How does a binder grip a surface where greasy side chains lie among charged and polar ones? This site, on a TrmB family transcriptional regulator from Nitrososphaerota, mixes phenylalanine, valine and methionine with arginines, asparagines and acids, mostly on helices. Covering the nonpolar parts also takes water away from their polar neighbours.

The target sequence, possibly one domain of the protein, is: MRPEVRRCLISEVCLTPEQADVYLLVNVEGRMDAAGMAARLGITSEDARRLADSLVNLGGFIEYDQTRYEAMHPRFTAVNMYRRACERRGVPFGRNKDVDNIGVELERPYEDARTNMASRGSR

The binder is a nanobody, which starts as: QLQLVESGGGLVQAGGSMRLSCAASGSVSDGYTGWHRQAPGKQRELVAAIMGDYTFYDDSVKGRFTISRDNTKNTVYLQMNSLKVEDTAVYYCAREKEVGGIAKYYWGQGTQVTVSS

Predicted structure:
Amino acid sequence: MRPEVRRCLISEVCLTPEQADVYLLVNVEGRMDAAGMAARLGITSEDARRLADSLVNLGGFIEYDQTRYEAMHPRFTAVNMYRRACERRGVPFGRNKDVDNIGVELERPYEDARTNMASRGSR
Amino acid sequence: QLQLVESGGGLVQAGGSMRLSCAASGSVSDGYTGWHRQAPGKQRELVAAIMGDYTFYDDSVKGRFTISRDNTKNTVYLQMNSLKVEDTAVYYCAREKEVGGIAKYYWGQGTQVTVSS
């Protein structure tokens, strides 16, 4: 499941492998700061922040607060980033089943992450 | 600056209908336009979106809500039927526009929808 989704993020949505990994992580595990991304991915916090900022610029994430990033709904963000990639490449935007499938596969993990984050955020 | 003005909200009884409008100061023919909502104490959530011929609906509103676009009026609509109390929220229109290769999200001020039983 996730390997096919990762491949399509790279091939269709034109993310770098590193951007795809950060996009997947935050969609599946919920809002996160750069240090959290770095720990989970085995990269530096500086690289994690740079990658997360690039995903904000591409329309995949929003800045949740001063330190944390949050994914917007993947059924939307995957398609929107694909649309923008089509525009950059000068090709018409149209329905792409592989891109639609990215959001379909990520929807449940995304929703579960939001539920789990709410439970863990209680103090 | 891109301006978005929502209208059409108000008080409605459960089972009723309402149409929200999002008037944009520029073209809505391409790009993303979406309706989001935020109930008190909850996170803002995507309700419906339109991008070209592609439409998206949250599972909670499928079959009840319809997003549509009138390019001649630069307006996007959300038709809401069979309204439920849990649809009560402030509804925001959002548009994404690429500025200098960077995605920029623009939001309206919101319109209150209150569904009473």

All structures and changes in binding here come from a computer model's assessment of predicted interfaces, not from measurement. Each step makes one swap in the reference, the best design so far. Residues are numbered sequentially along each chain, without an antibody scheme.

## Position 101 to alanine

What does G101A do in CDR3, where the glycine makes a backbone hydrogen bond to target R84?

The prediction is about level, so the starting design remains the reference. The alanine only grazes target N57 and R84, while binder Q43 gains contact with target A118. A methyl group seems tolerable here.

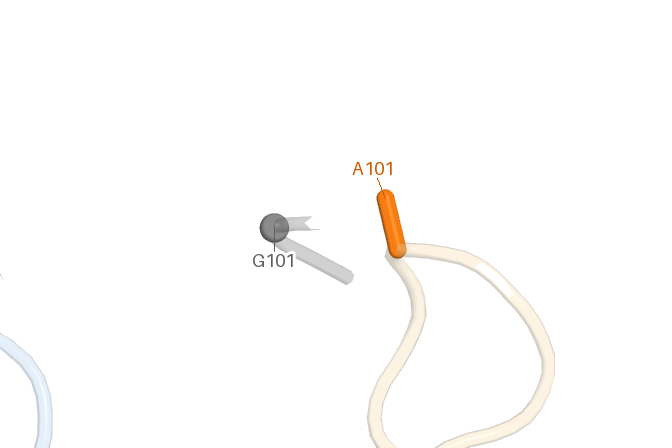
G101A, with no target residue near enough to draw; close-ups show old side chains in gray, new ones in orange and target residues in blue. In every panel, a dashed line is a polar contact in that particular model; only those that persist from model to model count as bonds in the text.

## Position 96 to arginine

Binder E96, in CDR3, forms salt bridges with target R83 and R84. What happens when E96R reverses its charge?

By the model, the variant is far less likely to bind, and it is dropped. No reliable pose emerges, plausibly because the new arginine repels the two it would face.

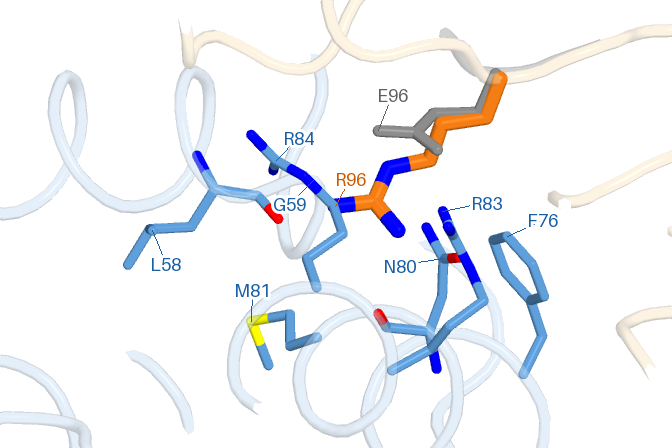
E96R laid onto the reference pose, with target residues including N80, R83 and R84.

## Position 102 to glycine

How does I102G fare, removing a CDR3 side chain that rests against target N57?

It comes out ahead in the prediction and becomes the reference. The glycine just brushes target N57 and R84, but binder E96 gains a hydrogen bond to target N80, and binder A103 settles against target R84. Shedding a branched, greasy side chain may let the loop fit this polar patch better.

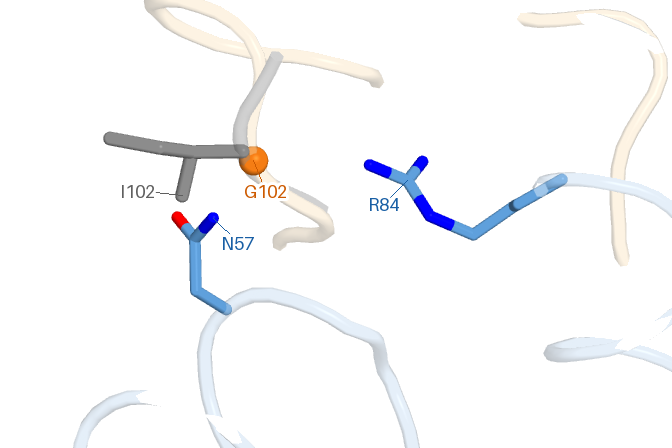
I102G beside target N57 and R84.

## Position 33 to alanine

Binder T33, in CDR1, has no lasting contact with the target. What follows from T33A?

The predicted effect is positive, and the swap is carried forward. The alanine makes no steady contact either. Binder Q43 loses its hydrogen bond to target R114, and binder E98 is no longer close to the like charge of target E87. These mixed changes do not clearly explain the gain.

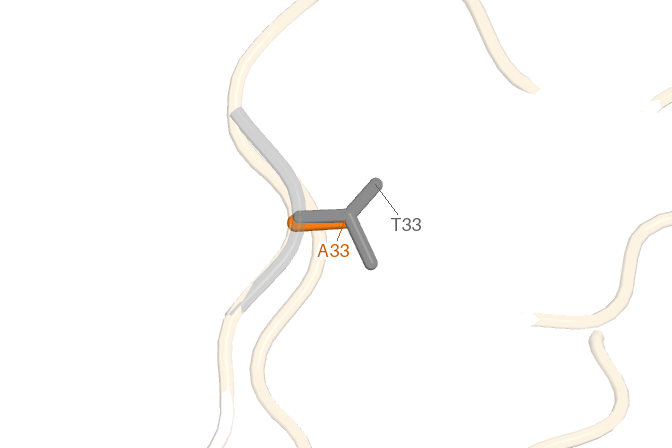
T33A, with no target residue near enough to draw.

## Position 54 to glutamate

In CDR2, Y54 lies against target V79, F93, R95 and D100, and hydrogen-bonds to that aspartate. What does Y54E bring?

The variant falls far behind in the prediction and is set aside. The model cannot place it with confidence. Losing the ring probably removes broad packing, and the new acid may repel target D100.

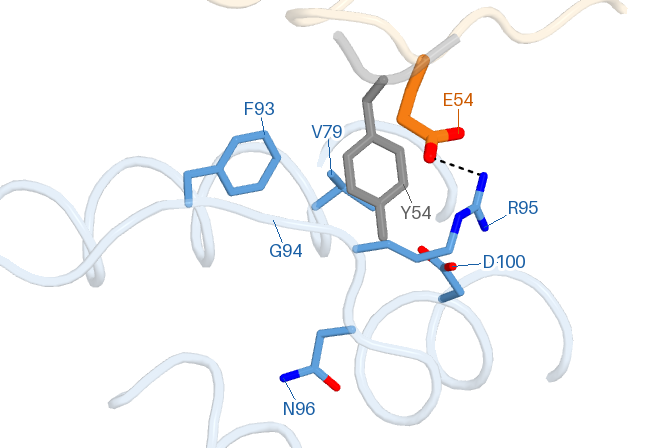
Y54E with target residues including V79, F93, R95 and D100.

## Position 51 to valine

What comes of M51V, which shortens a CDR2 side chain touching target F76, V79 and N80?

Predicted binding is essentially unchanged, and the reference keeps methionine. Valine meets target V79, N80 and F93, which may be enough to offset losses elsewhere, including the hydrogen bonds from binder Y54 to target D100 and from binder Y105 to target N80.

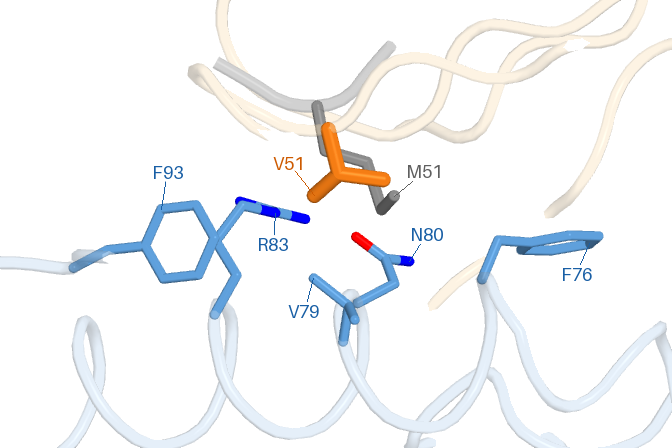
M51V among target F76, V79, N80, R83 and F93.

## Position 102 to asparagine

Binder G102 only skims target N57 and R84. How does G102N, which adds a small amide, change things?

The design is more likely to bind, by the model, and takes over as the reference. The asparagine packs against target N57, although binder E98 is again near target E87. A polar side chain probably suits this neighbour better than isoleucine does, while offering contact that glycine lacks.

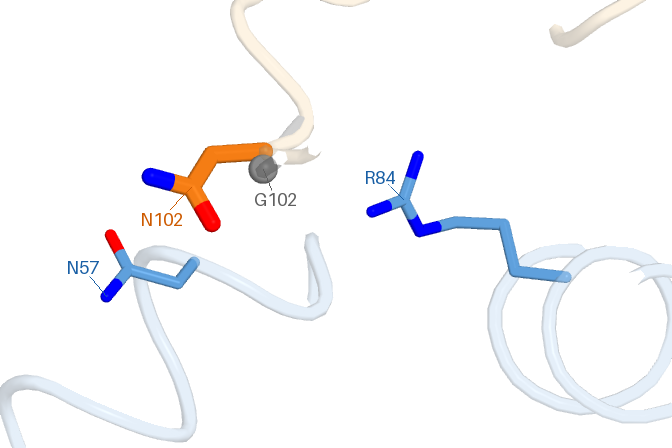
G102N beside target N57 and R84.

## Position 51 to phenylalanine

What if M51F puts an aromatic ring where the binder's methionine meets target F76, V79 and N80?

The predicted effect is negative, so methionine stays. The ring keeps those contacts and adds target R83 and F93, while binder Q43 regains its hydrogen bond to target R114. More contact need not mean a better fit, and the rigid ring may crowd this spot.

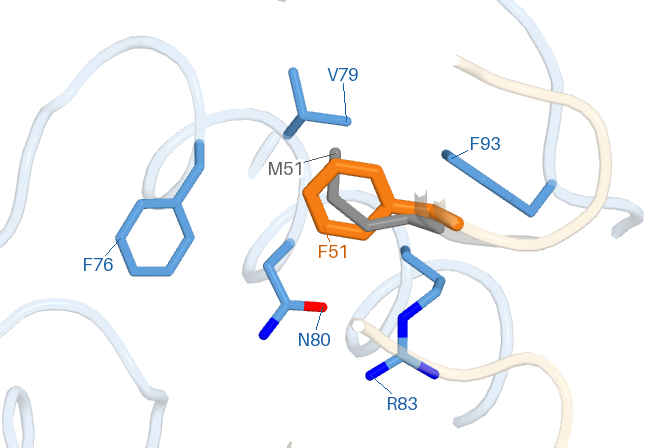
M51F among target F76, V79, N80, R83 and F93.

## Position 56 to aspartate

The ring of F56, in CDR2, leans on target R75. How does the acid of F56D compare?

The two are about even in the prediction, and the reference stands. Aspartate forms a salt bridge with target R75, and binder Y57 adds a backbone hydrogen bond to the same arginine. Charge pairing seems to replace ring packing at roughly equal value.

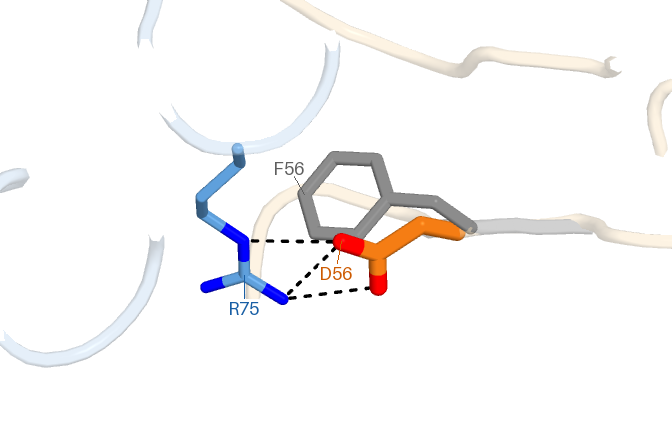
F56D next to target R75.

## Position 105 to serine

In CDR3, Y105 covers target G59, M72 and F76, and hydrogen-bonds to the target's G59 backbone and N80. What is the result of Y105S?

The model makes binding far less likely, and the swap is discarded. Serine holds no steady contact, and the pose shifts, parting binder Y54 from target D100 and binder F56 from target R75. The tyrosine apparently helps to seat the whole nanobody.

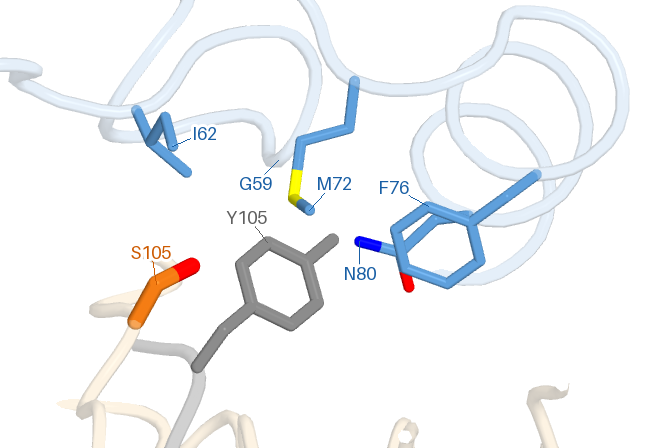
Y105S with target G59, I62, M72, F76 and N80.

## Position 101 to leucine

Binder G101 has a backbone hydrogen bond with target R84. Where does G101L leave the design?

It ends up far behind in the prediction, so glycine remains. The backbone bond survives, binder E98 gains a salt bridge to target R83, and binder Y54 loses its hydrogen bond to target D100. These contacts hardly explain so large a drop. Perhaps the loop can accommodate alanine but not leucine's bulk.

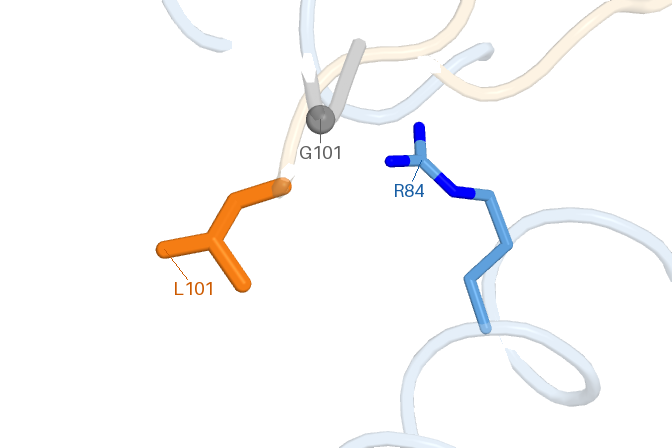
G101L next to target R84.

## Position 96 to serine

Binder E96 now hydrogen-bonds to target N80 as well as pairing with target R83 and R84. What does the small, neutral side chain of E96S do?

The predicted effect is strongly negative, and the reference is unchanged. Serine keeps no lasting hold on the target, presumably lacking both the reach and the charge to engage the arginines.

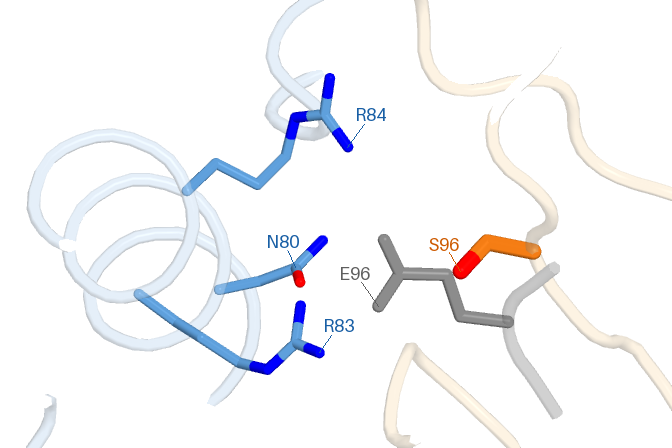
E96S with target N80, R83 and R84.

## Position 31 to serine

In CDR1, G31 makes only glancing contact with target R83. How does the model respond to G31S?

It rates the variant far less likely to bind, and glycine is kept. Serine touches target R83 just as lightly, so the contacts offer no explanation. The loop may need a backbone shape that glycine adopts more easily.

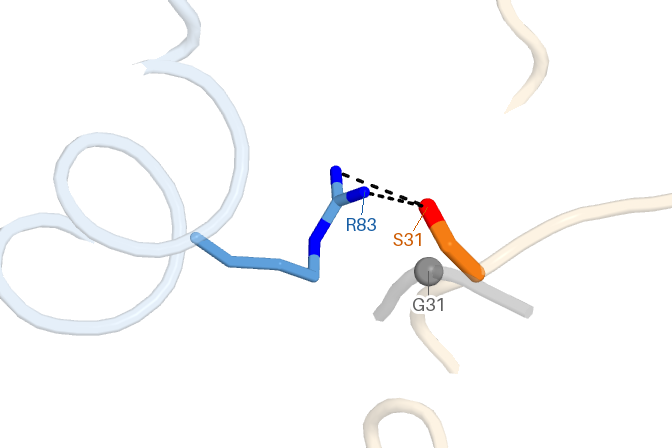
G31S near target R83.

## Position 54 to histidine

What about Y54H, which puts a smaller ring where the binder's tyrosine spans target V79, F93, R95 and D100?

This step comes out behind in the prediction and is not kept. Histidine rests on target F93, G94 and R95, without the packing on V79 or the hydrogen bond to D100. It seems too short to do all of tyrosine's work.

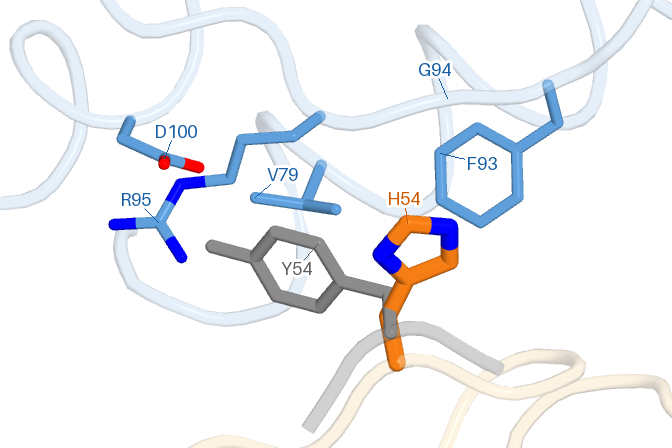
Y54H with target V79, F93, G94, R95 and D100.

## Position 96 to methionine

E96M places a long, uncharged side chain where the binder's glutamate engages target N80, R83 and R84. What is the effect?

Binding becomes much less likely, by the model, and glutamate stays. Methionine lies against target R84, but the salt bridges and the hydrogen bond are gone. Together with the arginine and serine variants, this suggests that the position needs negative charge and that length alone cannot substitute.

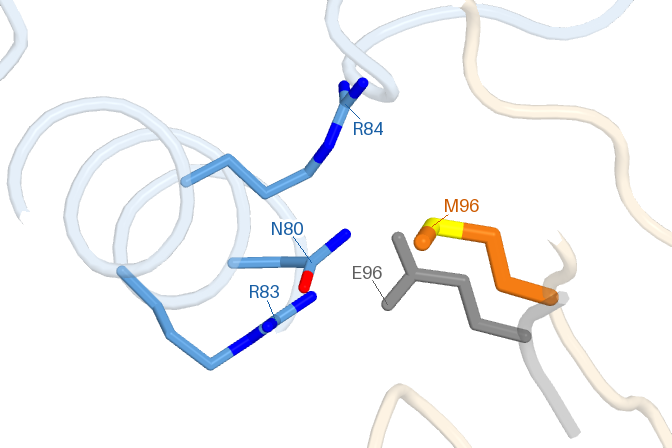
E96M with target N80, R83 and R84.

## Position 51 to leucine

How does M51L play out, exchanging one nonpolar side chain for another against target F76, V79 and N80?

The prediction puts it behind the reference, which is retained. Leucine touches target V79, N80 and R83 but leaves F76, and binder Y54 loses its hydrogen bond to target D100. Leucine and phenylalanine both reach target R83, unlike methionine and valine, so bulk in that direction may be unwelcome.

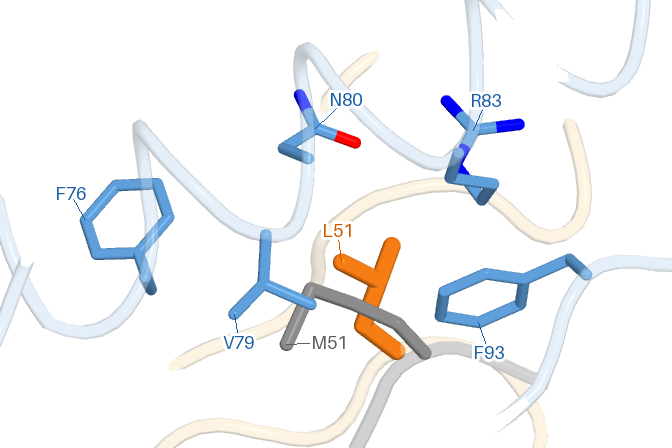
M51L among target F76, V79, N80, R83 and F93.

## Position 98 to isoleucine

In CDR3, E98 sits close to another acid, target E87. What happens when E98I removes the binder's charge there?

The predicted effect is negative, and the swap is left out. Isoleucine packs against target R84, but that arginine loses its salt bridge with binder E96 and its contact with binder A103. Binder Y105 also loses its hydrogen bond to target N80. Disturbing this network probably costs more than relieving the repulsion saves.

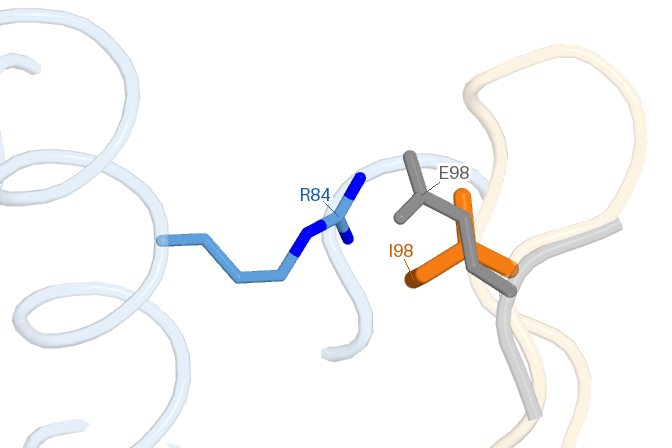
E98I next to target R84.

## The resulting design

Which variant ranks highest overall?

It carries T33A and I102N, the latter reached by way of glycine, and comes out far ahead of the start in the prediction, with a confidently modelled interface.

Its sequence is: QLQLVESGGGLVQAGGSMRLSCAASGSVSDGYAGWHRQAPGKQRELVAAIMGDYTFYDDSVKGRFTISRDNTKNTVYLQMNSLKVEDTAVYYCAREKEVGGNAKYYWGQGTQVTVSS

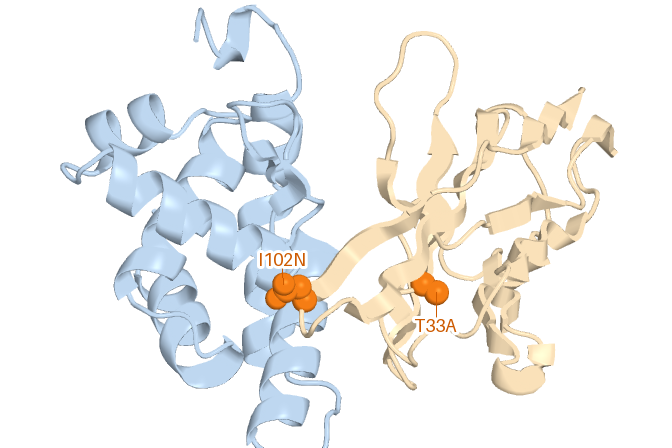
The whole final complex, with the target pale blue, the binder pale orange and the side chains from T33A and I102N as orange spheres.

## The target's preferences

What does this target want from a binder?

The predictions favor an interface carried by an acid and two tyrosines. Glutamate at binder position 96 pairs with target R83 and R84 and hydrogen-bonds to N80. Tyrosine at binder 105 covers target M72 and F76 while bonding to G59 and N80, and tyrosine at binder 54 spans target V79, F93 and R95 while bonding to D100. Each tyrosine supplies both a broad nonpolar face and a polar group, which likely suits this mixed surface.

Elsewhere on the binder, the model prefers asparagine at 102, beside target N57, and alanine at 33, for reasons the contacts leave open. It accepts methionine or valine at 51, glycine or alanine at 101, and either phenylalanine or aspartate at 56, opposite target R75.

The predictions argue against neutralizing or reversing the binder's charge at 96, shrinking either tyrosine, and adding serine at 31 or leucine at 101. They also disfavor leucine or phenylalanine at 51 and isoleucine at 98, even though those side chains make new contacts with the target.